# Reading a Nanobody Interface on an Anti-Anti-Sigma Factor

The target is an anti-anti-sigma factor from an unclassified *Streptomyces*, a member of a family of bacterial proteins that regulate transcription by binding anti-sigma factors. The binder is a nanobody, a single antibody domain that reaches its target mainly through three loops, CDR1, CDR2 and CDR3.

The site poses a mixed chemical problem. Its strands offer greasy side chains next to small polar ones, along with backbone groups that can form hydrogen bonds. A neighbouring helix carries acidic residues, and the loops add a proline, a histidine and a glycine. A binder has to bury the greasy parts without leaving polar or charged groups poorly matched.

Structures and binding changes alike are computed here, not measured. Residues are numbered sequentially along each chain, not by an antibody numbering scheme.

Target sequence: MTDAPPARILRLSSTLIGPDALKITVRGELDVDSAPEFQDAVAEQLTAHAGLRSLHVDCGGLALCDSMGLSALLMVHRRTSTLGVRLHLEERPPALDRLLTVTGTLEHLTAPPVPPRLPLH

Starting binder sequence: QVQLVETGGGLVQAGGSLRLSCATSGFTISSRGMGWYRQAPGKERELVASIDIDGSTDYADSVKGRFTISRDNAKNTISLEMNSLKPDDTAVYYCNIVYGKHMGEENWGQGTQVTVSS

Predicted starting complex, target first:
């Protein structure tokens, strides 16, 4: 029996959800050890699927996202923005929402395709 | 809706041949790398052949020289010609987009059963 819980290994999977929309599902922990793998995998997908209009990252299985994980999400956002691909972070666990809110990055990292927000409240 | 439909499987004697076909819809294959995977009972699904957008191919060592993958972008189909079949080739065969070494795949067709008897 170990004194620590078993490691939550990063696991990524993908599927096209439309002719120019790709979903990447993220499970496990996104931290200093796994962030490079996540960034490389997303970059490979963006290269392999030229002409995407949107990238949907399903965060529902994300067990941990620390500051290095946030940095990885910001890097992915930069890549998608450069390519004109809209990034959607979906199924965000409450801990991820809190991290994004506290750091002021939630609106920056994308929003779902909804009508423009007109009221300030 | 993205769909993948595999056909052409069956029962064949060792040394025989089969040609599998994969009809895709909901996307165009011309801008994607495509591949054939197989899964024997109790084993993990494995990539056995792939073909990239420029037509370059790659094969698992266990099938090199016996299997040939091809694509028909106009028909939105990929095919796998399997020759010199062995009992170890017995599996359900699936086609899909090849998402790369860091990615699993979530959307699978029903596959087509290939059974090679001695």
């Amino acid at each position: 029996m170990t004194d620590a819980p078993p490691a939550r290994i990063l696991r990524l999977s993908s599927t096209l959800i439309g002719p120019d929309a790709l979903k990447i599902t993220v499970r496990g922990e996104l931290d200093v050890d796994s962030a490079p793998e996540f960034q490389d995998a997303v970059a490979e997908q963006l290269t392999a699927h030229a002409g995407l209009r949107s990238l949907h990252v399903d965060c529902g299985g994300l067990a941990l996202c620390d500051s290095m994980g946030l940095s990885a999400l910001l890097m992915v956002h930069r890549r998608t923005s450069t390519l004109g691909v809209r990034l959607h972070l979906e199924e965000r666990p409450p801990a991820l929402d809190r991290l994004l809110t506290v750091t002021g990055t939630l609106e920056h990292l994308t929003a779902p395709p909804v009508p423009p927000r007109l009221p300030l409240h | 809706q993205v769909q993948l439909v595999e056909t052409g499987g069956g029962l064949v004697q060792a040394g025989g041949s089969l040609r599998l076909s994969c009809a895709t819809s909901g996307f165009t294959i011309s801008s994607r790398g495509m591949g054939w995977y197989r899964q024997a009972p109790g084993k993990e699904r494995e990539l056995v052949a792939s073909i990239d957008i420029d037509g370059s191919t790659d094969y698992a060592d266990s099938v090199k020289g016996r299997f040939t993958i091809s694509r028909d972008n106009a028909k939105n189909t990929i095919s796998l010609e399997m020759n010199s079949l062995k009992p170890d080739d017995t599996a359900v065969y699936y086609c899909n987009i090849v998402y790369g070494k860091h990615m699993g795949e979530e959307n699978w067709g029903q596959g087509t059963q290939v059974t090679v008897s001695s």

## The starting contacts

In the starting model, binder residues V2, F27 and I97 all rest against the target's L16. R32 in CDR1 hydrogen-bonds to H49 and to the backbone of P19. CDR3 does most of the remaining work: Y99 lies against S14, T15, Q45 and H49, M103 sits among L12, S13, S14, I24, A41 and Q45, G104 pairs backbone to backbone with L12 and S14, and E106 forms a salt bridge with K23. This is the first parent sequence.

## Across the three loops

The first candidate combines S31N in CDR1, D52N in CDR2 and M103L in CDR3. In silico, S31N, D52N and M103L together should lower affinity for the target. Of the three original residues, only M103 has substantial contacts; S31 just grazes A48, and D52 has no lasting contact. The model cannot place the changed binder reliably, and the contacts do not show which mutation is responsible. The parent sequence stays as it was.

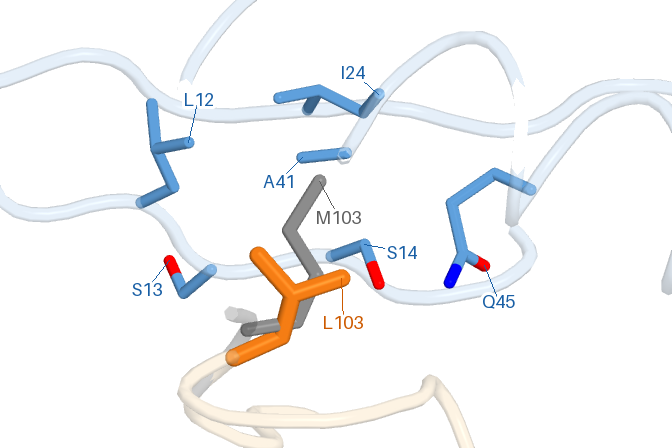
The M103L mutation, with the old side chain in gray, the new one in orange and target residues L12, S13, S14, I24, A41 and Q45 in blue. In every panel, a dashed line is a polar contact in that particular model; the text counts only contacts that most of the models share.

The next candidate carries S31N alone. The S31N variant of the binder is predicted to engage the target about as strongly as the parent sequence does. Serine and asparagine are both small, polar and uncharged, and each only brushes A48, so there is probably little here to gain or lose. S31N alone therefore does not account for the previous result. It is not carried forward.

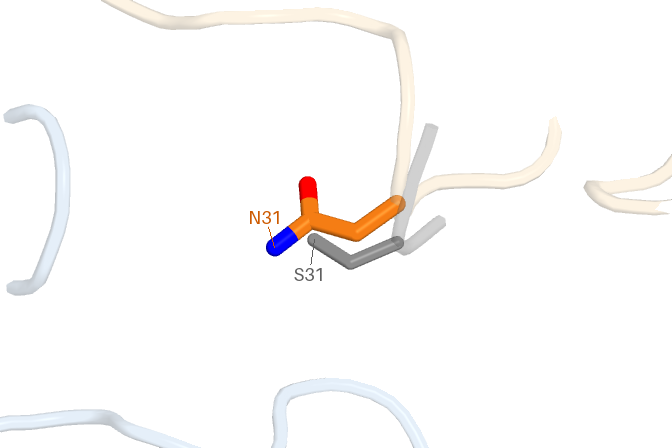
The S31N mutation in CDR1, where no target residue is close enough to be drawn.

## The third loop along the strand

Three CDR3 mutations come together: Y99S, G104W and N107T. Mutant: Y99S, G104W, N107T; predicted classification: affinity-reducing. Y99 has broad contacts with S14, T15, Q45 and H49, G104 pairs with the backbone of L12 and S14, and N107 lightly touches T15. None of these contacts can be modelled with confidence afterwards. Serine is much smaller than tyrosine and tryptophan much larger than glycine, so either swap may be at fault, but the trial cannot separate them. The parent sequence is kept.

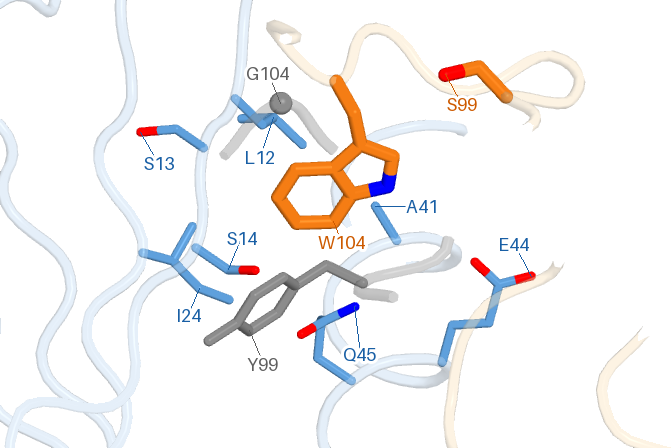
The Y99S and G104W mutations, with target residues L12, S13, S14, I24, A41, E44 and Q45.

## The first loop over L16 and P19

The next candidate is F27R, in CDR1. The predicted effect of F27R on binding is strongly negative. F27 is a greasy aromatic residue resting on L16, itself greasy. Arginine brings a positive charge to that contact, a likely reason for the loss, and the model finds no dependable arrangement for it. F27 stays.

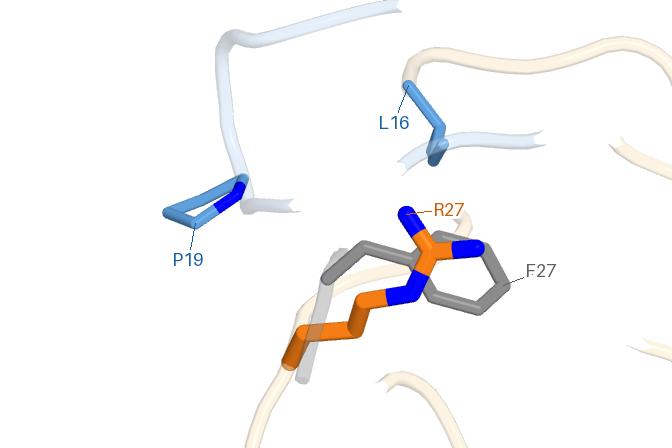
The F27R mutation laid onto the earlier design's pose, with target residues L16 and P19.

Another candidate joins two CDR1 mutations, R32Y and G33A, to G104V in CDR3. The short version for R32Y, G33A and G104V: likely much better binding, as predicted. R32 contacts H49 and the backbone of P19; Y32 keeps the hydrogen bond to P19 and spreads over L16, H49, G51 and L52. G33 has no lasting contact, whereas A33 touches A48 and forms backbone hydrogen bonds with A48 and H49. V104 keeps the backbone pairing that G104 had with L12 and S14. The wider CDR1 contact plausibly helps, although Y99 and E106 each lose some contacts and the three mutations cannot be credited separately. All three enter the parent sequence.

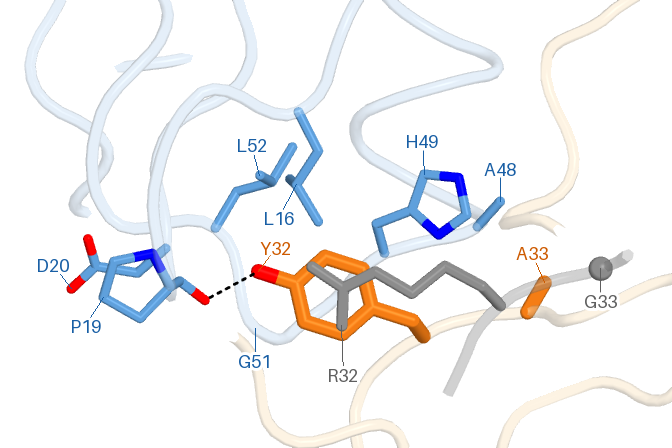
The R32Y and G33A mutations, with target residues L16, P19, D20, A48, H49, G51 and L52.

## Where the third loop meets H49 and the helix

V98P alters the CDR3 residue whose backbone hydrogen-bonds to H49. In silico, V98P should lower affinity for the target by a large margin. Proline's ring restricts the backbone, which may disturb this contact, and the modelled complex is no longer dependable. V98 is retained.

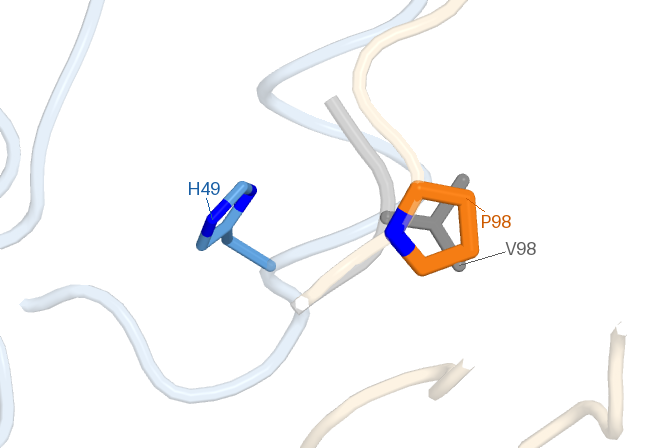
The V98P mutation, with target residue H49.

The next candidate combines I53G in CDR2 with I97T and H102I in CDR3. The I53G, I97T, H102I variant of the binder is predicted to engage the target far less strongly than the parent sequence does. I53 only skims A48 and A50, I97 rests on L16 and H49, and H102 lies against E37 and A41. Replacing I97 with the more polar threonine may weaken the greasy contact with L16, but the blame could fall on any of the three. No reliable placement emerges, and none of the mutations is kept.

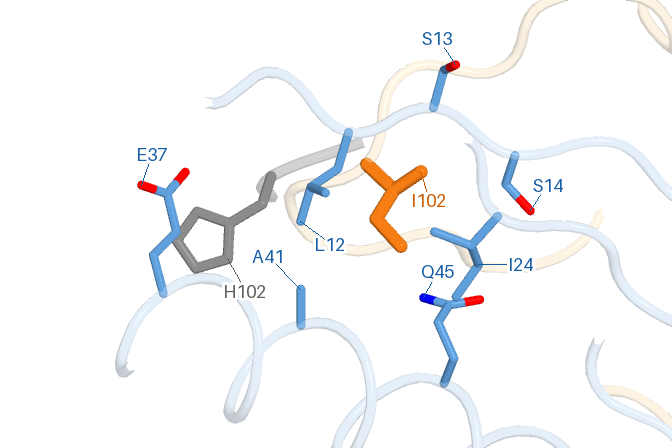
The H102I mutation, with target residues L12, S13, S14, I24, E37, A41 and Q45.

Y32I in CDR1 is then tried with I97F and Y99L in CDR3. Mutant: Y32I, I97F, Y99L; predicted classification: strongly affinity-reducing. Y32 covers L16, H49, G51 and L52 and uses its side chain to hydrogen-bond to the backbone of P19. Isoleucine cannot make that bond, one possible cause of the loss. I97 and Y99 change at the same time, however, so the result does not judge any position alone. The parent sequence is unchanged.

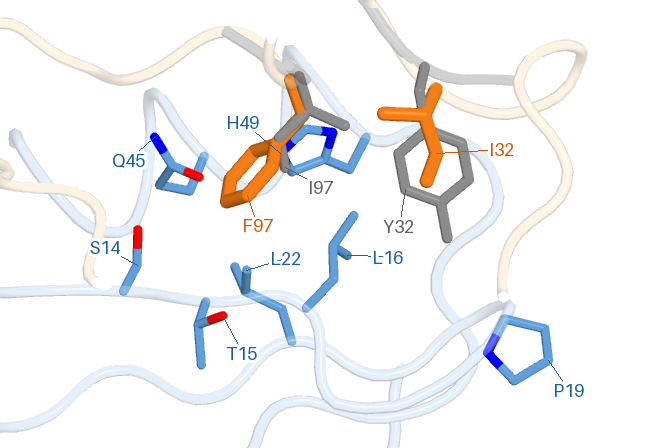
The Y32I and I97F mutations, with target residues S14, T15, L16, P19, L22, Q45 and H49.

## The greasy pocket and the turn beside it

M103L returns, this time alone and in a parent sequence that already has Y32, A33 and V104. The predicted effect of M103L on binding is strongly positive. M103 sits against L12, S13, I24 and A41; L103 keeps L12, I24 and A41 and touches S14 and Q45 in place of S13. Leucine, also greasy, plausibly suits this pocket. Elsewhere, V98 gains a backbone hydrogen bond to Q45 and H102 reaches D40. The poor result of the earlier triple mutant must therefore reflect its companions or its different background. L103 joins the parent sequence.

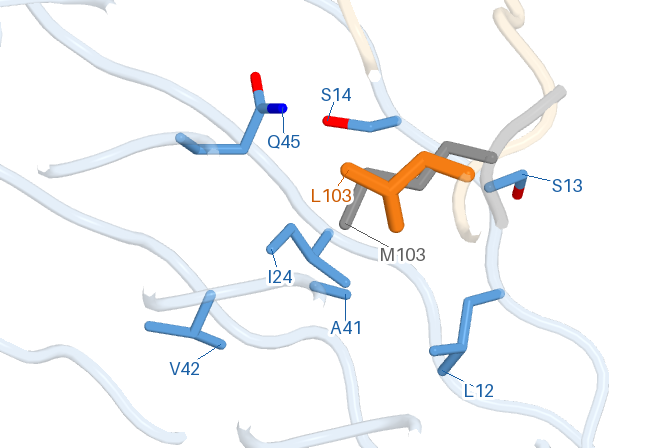
The M103L mutation, with target residues L12, S13, S14, I24, A41, V42 and Q45.

V98A tests a smaller side chain at a position where the backbone hydrogen-bonds to Q45 and H49. The short version for V98A: likely much worse binding, as predicted. The contacts do not explain this well, since alanine also has a backbone able to form such bonds. Alanine and proline both lack valine's full side chain, and that may matter, but no contact between V98's side chain and the target is recorded. V98 remains.

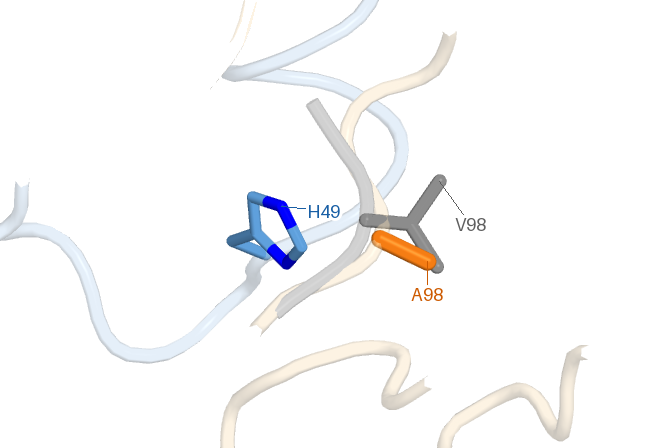
The V98A mutation laid onto the earlier design's pose, with target residue H49.

Y99N changes the neighbouring CDR3 residue. In silico, Y99N should lower affinity for the target by a large margin. Y99 lies on S14 and T15, its side chain bonds to the backbone of L16, and its own backbone bonds to Q45. Asparagine is polar but much shorter, so it probably cannot replace the reach of tyrosine. The model gives it no trustworthy position, and Y99 stays.

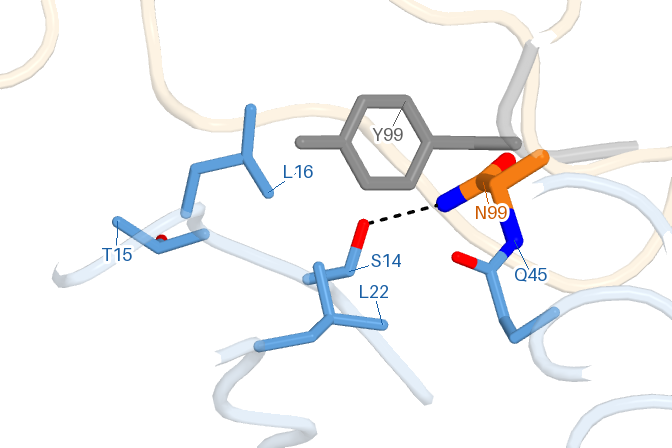
The Y99N mutation, with target residues S14, T15, L16, L22 and Q45.

## The first loop against A48

A33K replaces a small CDR1 residue with a long, charged one. The A33K variant of the binder is predicted to engage the target far less strongly than the parent sequence does. A33 touches A48 and forms backbone hydrogen bonds with A48 and H49; K33 merely grazes H49. Nearby, S31 loses its backbone bonds to A50 and G51, and F27 moves off P19. A lysine charge beside the small, greasy A48 is a likely problem. E106 gains a salt bridge with K23, but that does not rescue the prediction. A33 is kept.

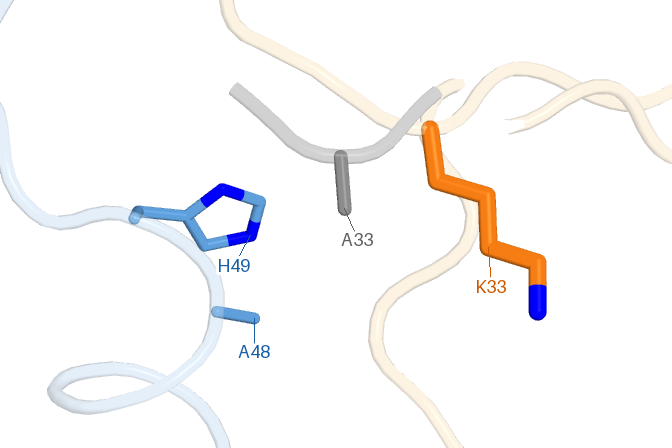
The A33K mutation, with target residues A48 and H49.

## The third loop beside S14 and T15

Y99K puts lysine where asparagine was tried. Mutant: Y99K; predicted classification: affinity-neutral. K99 gives up tyrosine's contacts with S14 and T15 and its bond to the backbone of L16. It hydrogen-bonds to S14 instead, while the backbone bond to Q45 survives. The new bond may offset what is lost, which suggests that an aromatic ring is not essential here. With no predicted gain, the parent sequence keeps Y99.

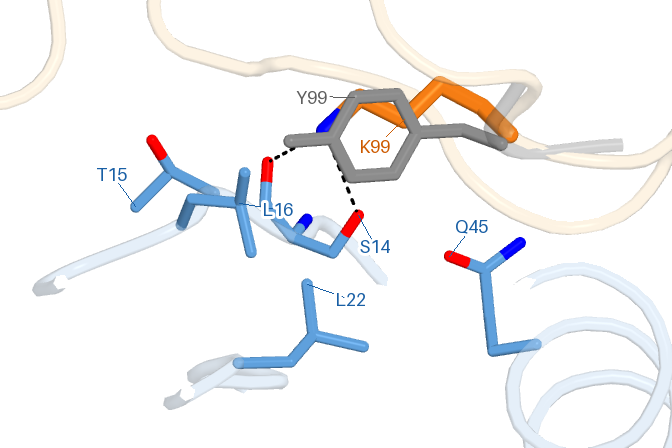
The Y99K mutation, with target residues S14, T15, L16, L22 and Q45.

E105G removes an acidic CDR3 side chain that hydrogen-bonds to T15 and rests on it. The predicted effect of E105G on binding is positive. G105 makes only slight contact with S14, and Y99 loses its bond to the backbone of L16, yet E106 gains a salt bridge with K23. That bridge may contribute, but it also appears in the unfavorable A33K candidate, so it cannot be the whole explanation. G105 is carried forward.

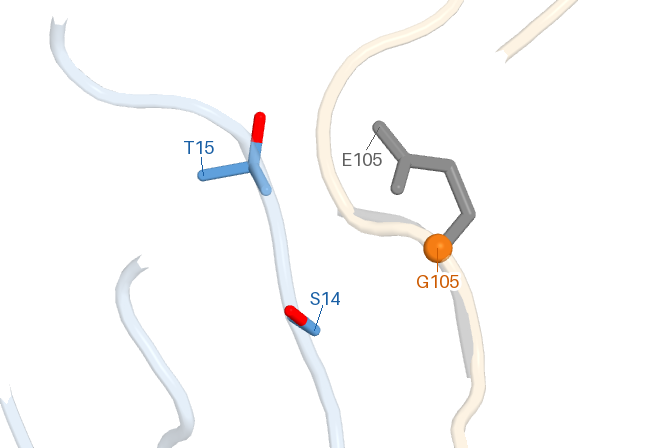
The E105G mutation, with target residues S14 and T15.

The next candidate changes CDR3 at three points: Y99L, G100D and L103D. The short version for Y99L, G100D and L103D: likely much worse binding, as predicted. Y99 contacts S14, T15 and Q45, G100 lightly touches E44 and Q45, and L103 fills the pocket formed by L12, S14, I24, A41 and Q45. Aspartate is charged and poorly suited to the greasy part of that pocket, a plausible cause, though the mutations are not separated. The complex has no convincing modelled form, and the parent sequence stands.

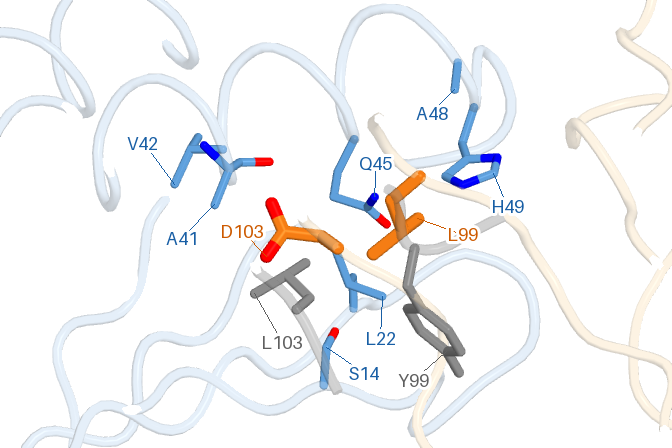
The Y99L and L103D mutations laid onto the earlier design's pose, with target residues S14, L22, A41, V42, Q45, A48 and H49.

## The first loop at A48 and H49

A33Y places a large aromatic residue in CDR1. In silico, A33Y should not noticeably alter affinity for the target. Y33 still touches A48 and keeps the backbone hydrogen bond to H49, though the backbone pairing with A48 is no longer seen. V2 also gains a contact with G18. Since bulky tyrosine is tolerated here, charge is a likelier problem for lysine than size alone. A33 remains.

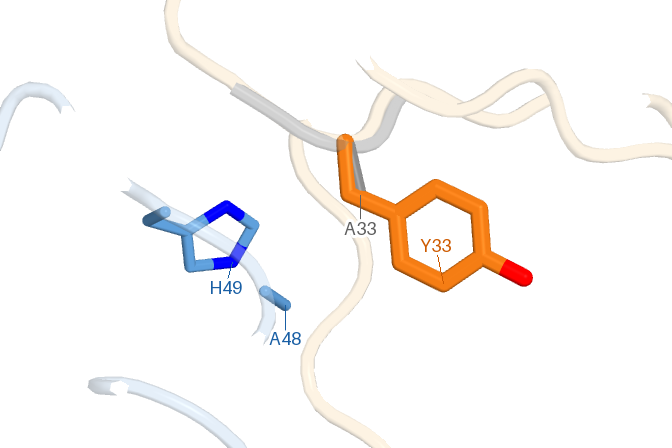
The A33Y mutation, with target residues A48 and H49.

## The resulting design

The best design overall carries R32Y, G33A, M103L, G104V and E105G. It is predicted to bind far better than the starting sequence, and its modelled interface is confident. Whether it binds in reality is unknown.

Final binder sequence: QVQLVETGGGLVQAGGSLRLSCATSGFTISSYAMGWYRQAPGKERELVASIDIDGSTDYADSVKGRFTISRDNAKNTISLEMNSLKPDDTAVYYCNIVYGKHLVGENWGQGTQVTVSS

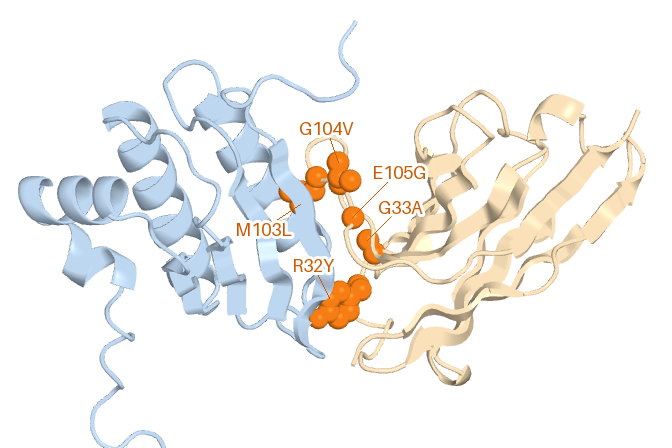
The whole final complex, with the target in pale blue, the binder in pale orange and the side chains that differ from the start as orange spheres.

## What this target wants from a binder

The predictions favor a greasy cover over the target's L16. Binder residues V2, F27, Y32 and I97 share that task, and F27 should not become arginine. Y32 also reaches P19, H49, G51 and L52, but its benefit arrives alongside A33 and V104. Replacements at I97 are tried only in groups, so its own needs remain open.

Against A48 and H49, position 33 accepts alanine or tyrosine about equally, while lysine is disfavored. Position 98 favors valine over both alanine and proline, for reasons the contacts leave partly unexplained. Position 99 favors a side chain that can reach S14, whether tyrosine or lysine; asparagine does poorly, and serine and leucine appear only in unfavorable combinations.

The pocket around L12, I24 and A41 favors a greasy residue at position 103, with leucine predicted to be better than methionine in the improved background. Aspartate looks unsuitable there, though it is tried only with other changes. Valine at 104 keeps the backbone pairing with L12 and S14, but its separate value is unknown. Glycine is favored over glutamate at 105, while the neighbouring E106, never varied, is expected to serve S13, T25 and K23.

The general lesson is to match greasy surface with greasy side chains, keep charge away from L16 and A48, and protect the backbone contacts of CDR3. A lost contact is not always a lost advantage, as E105G shows, so each change is best judged by the whole predicted interface.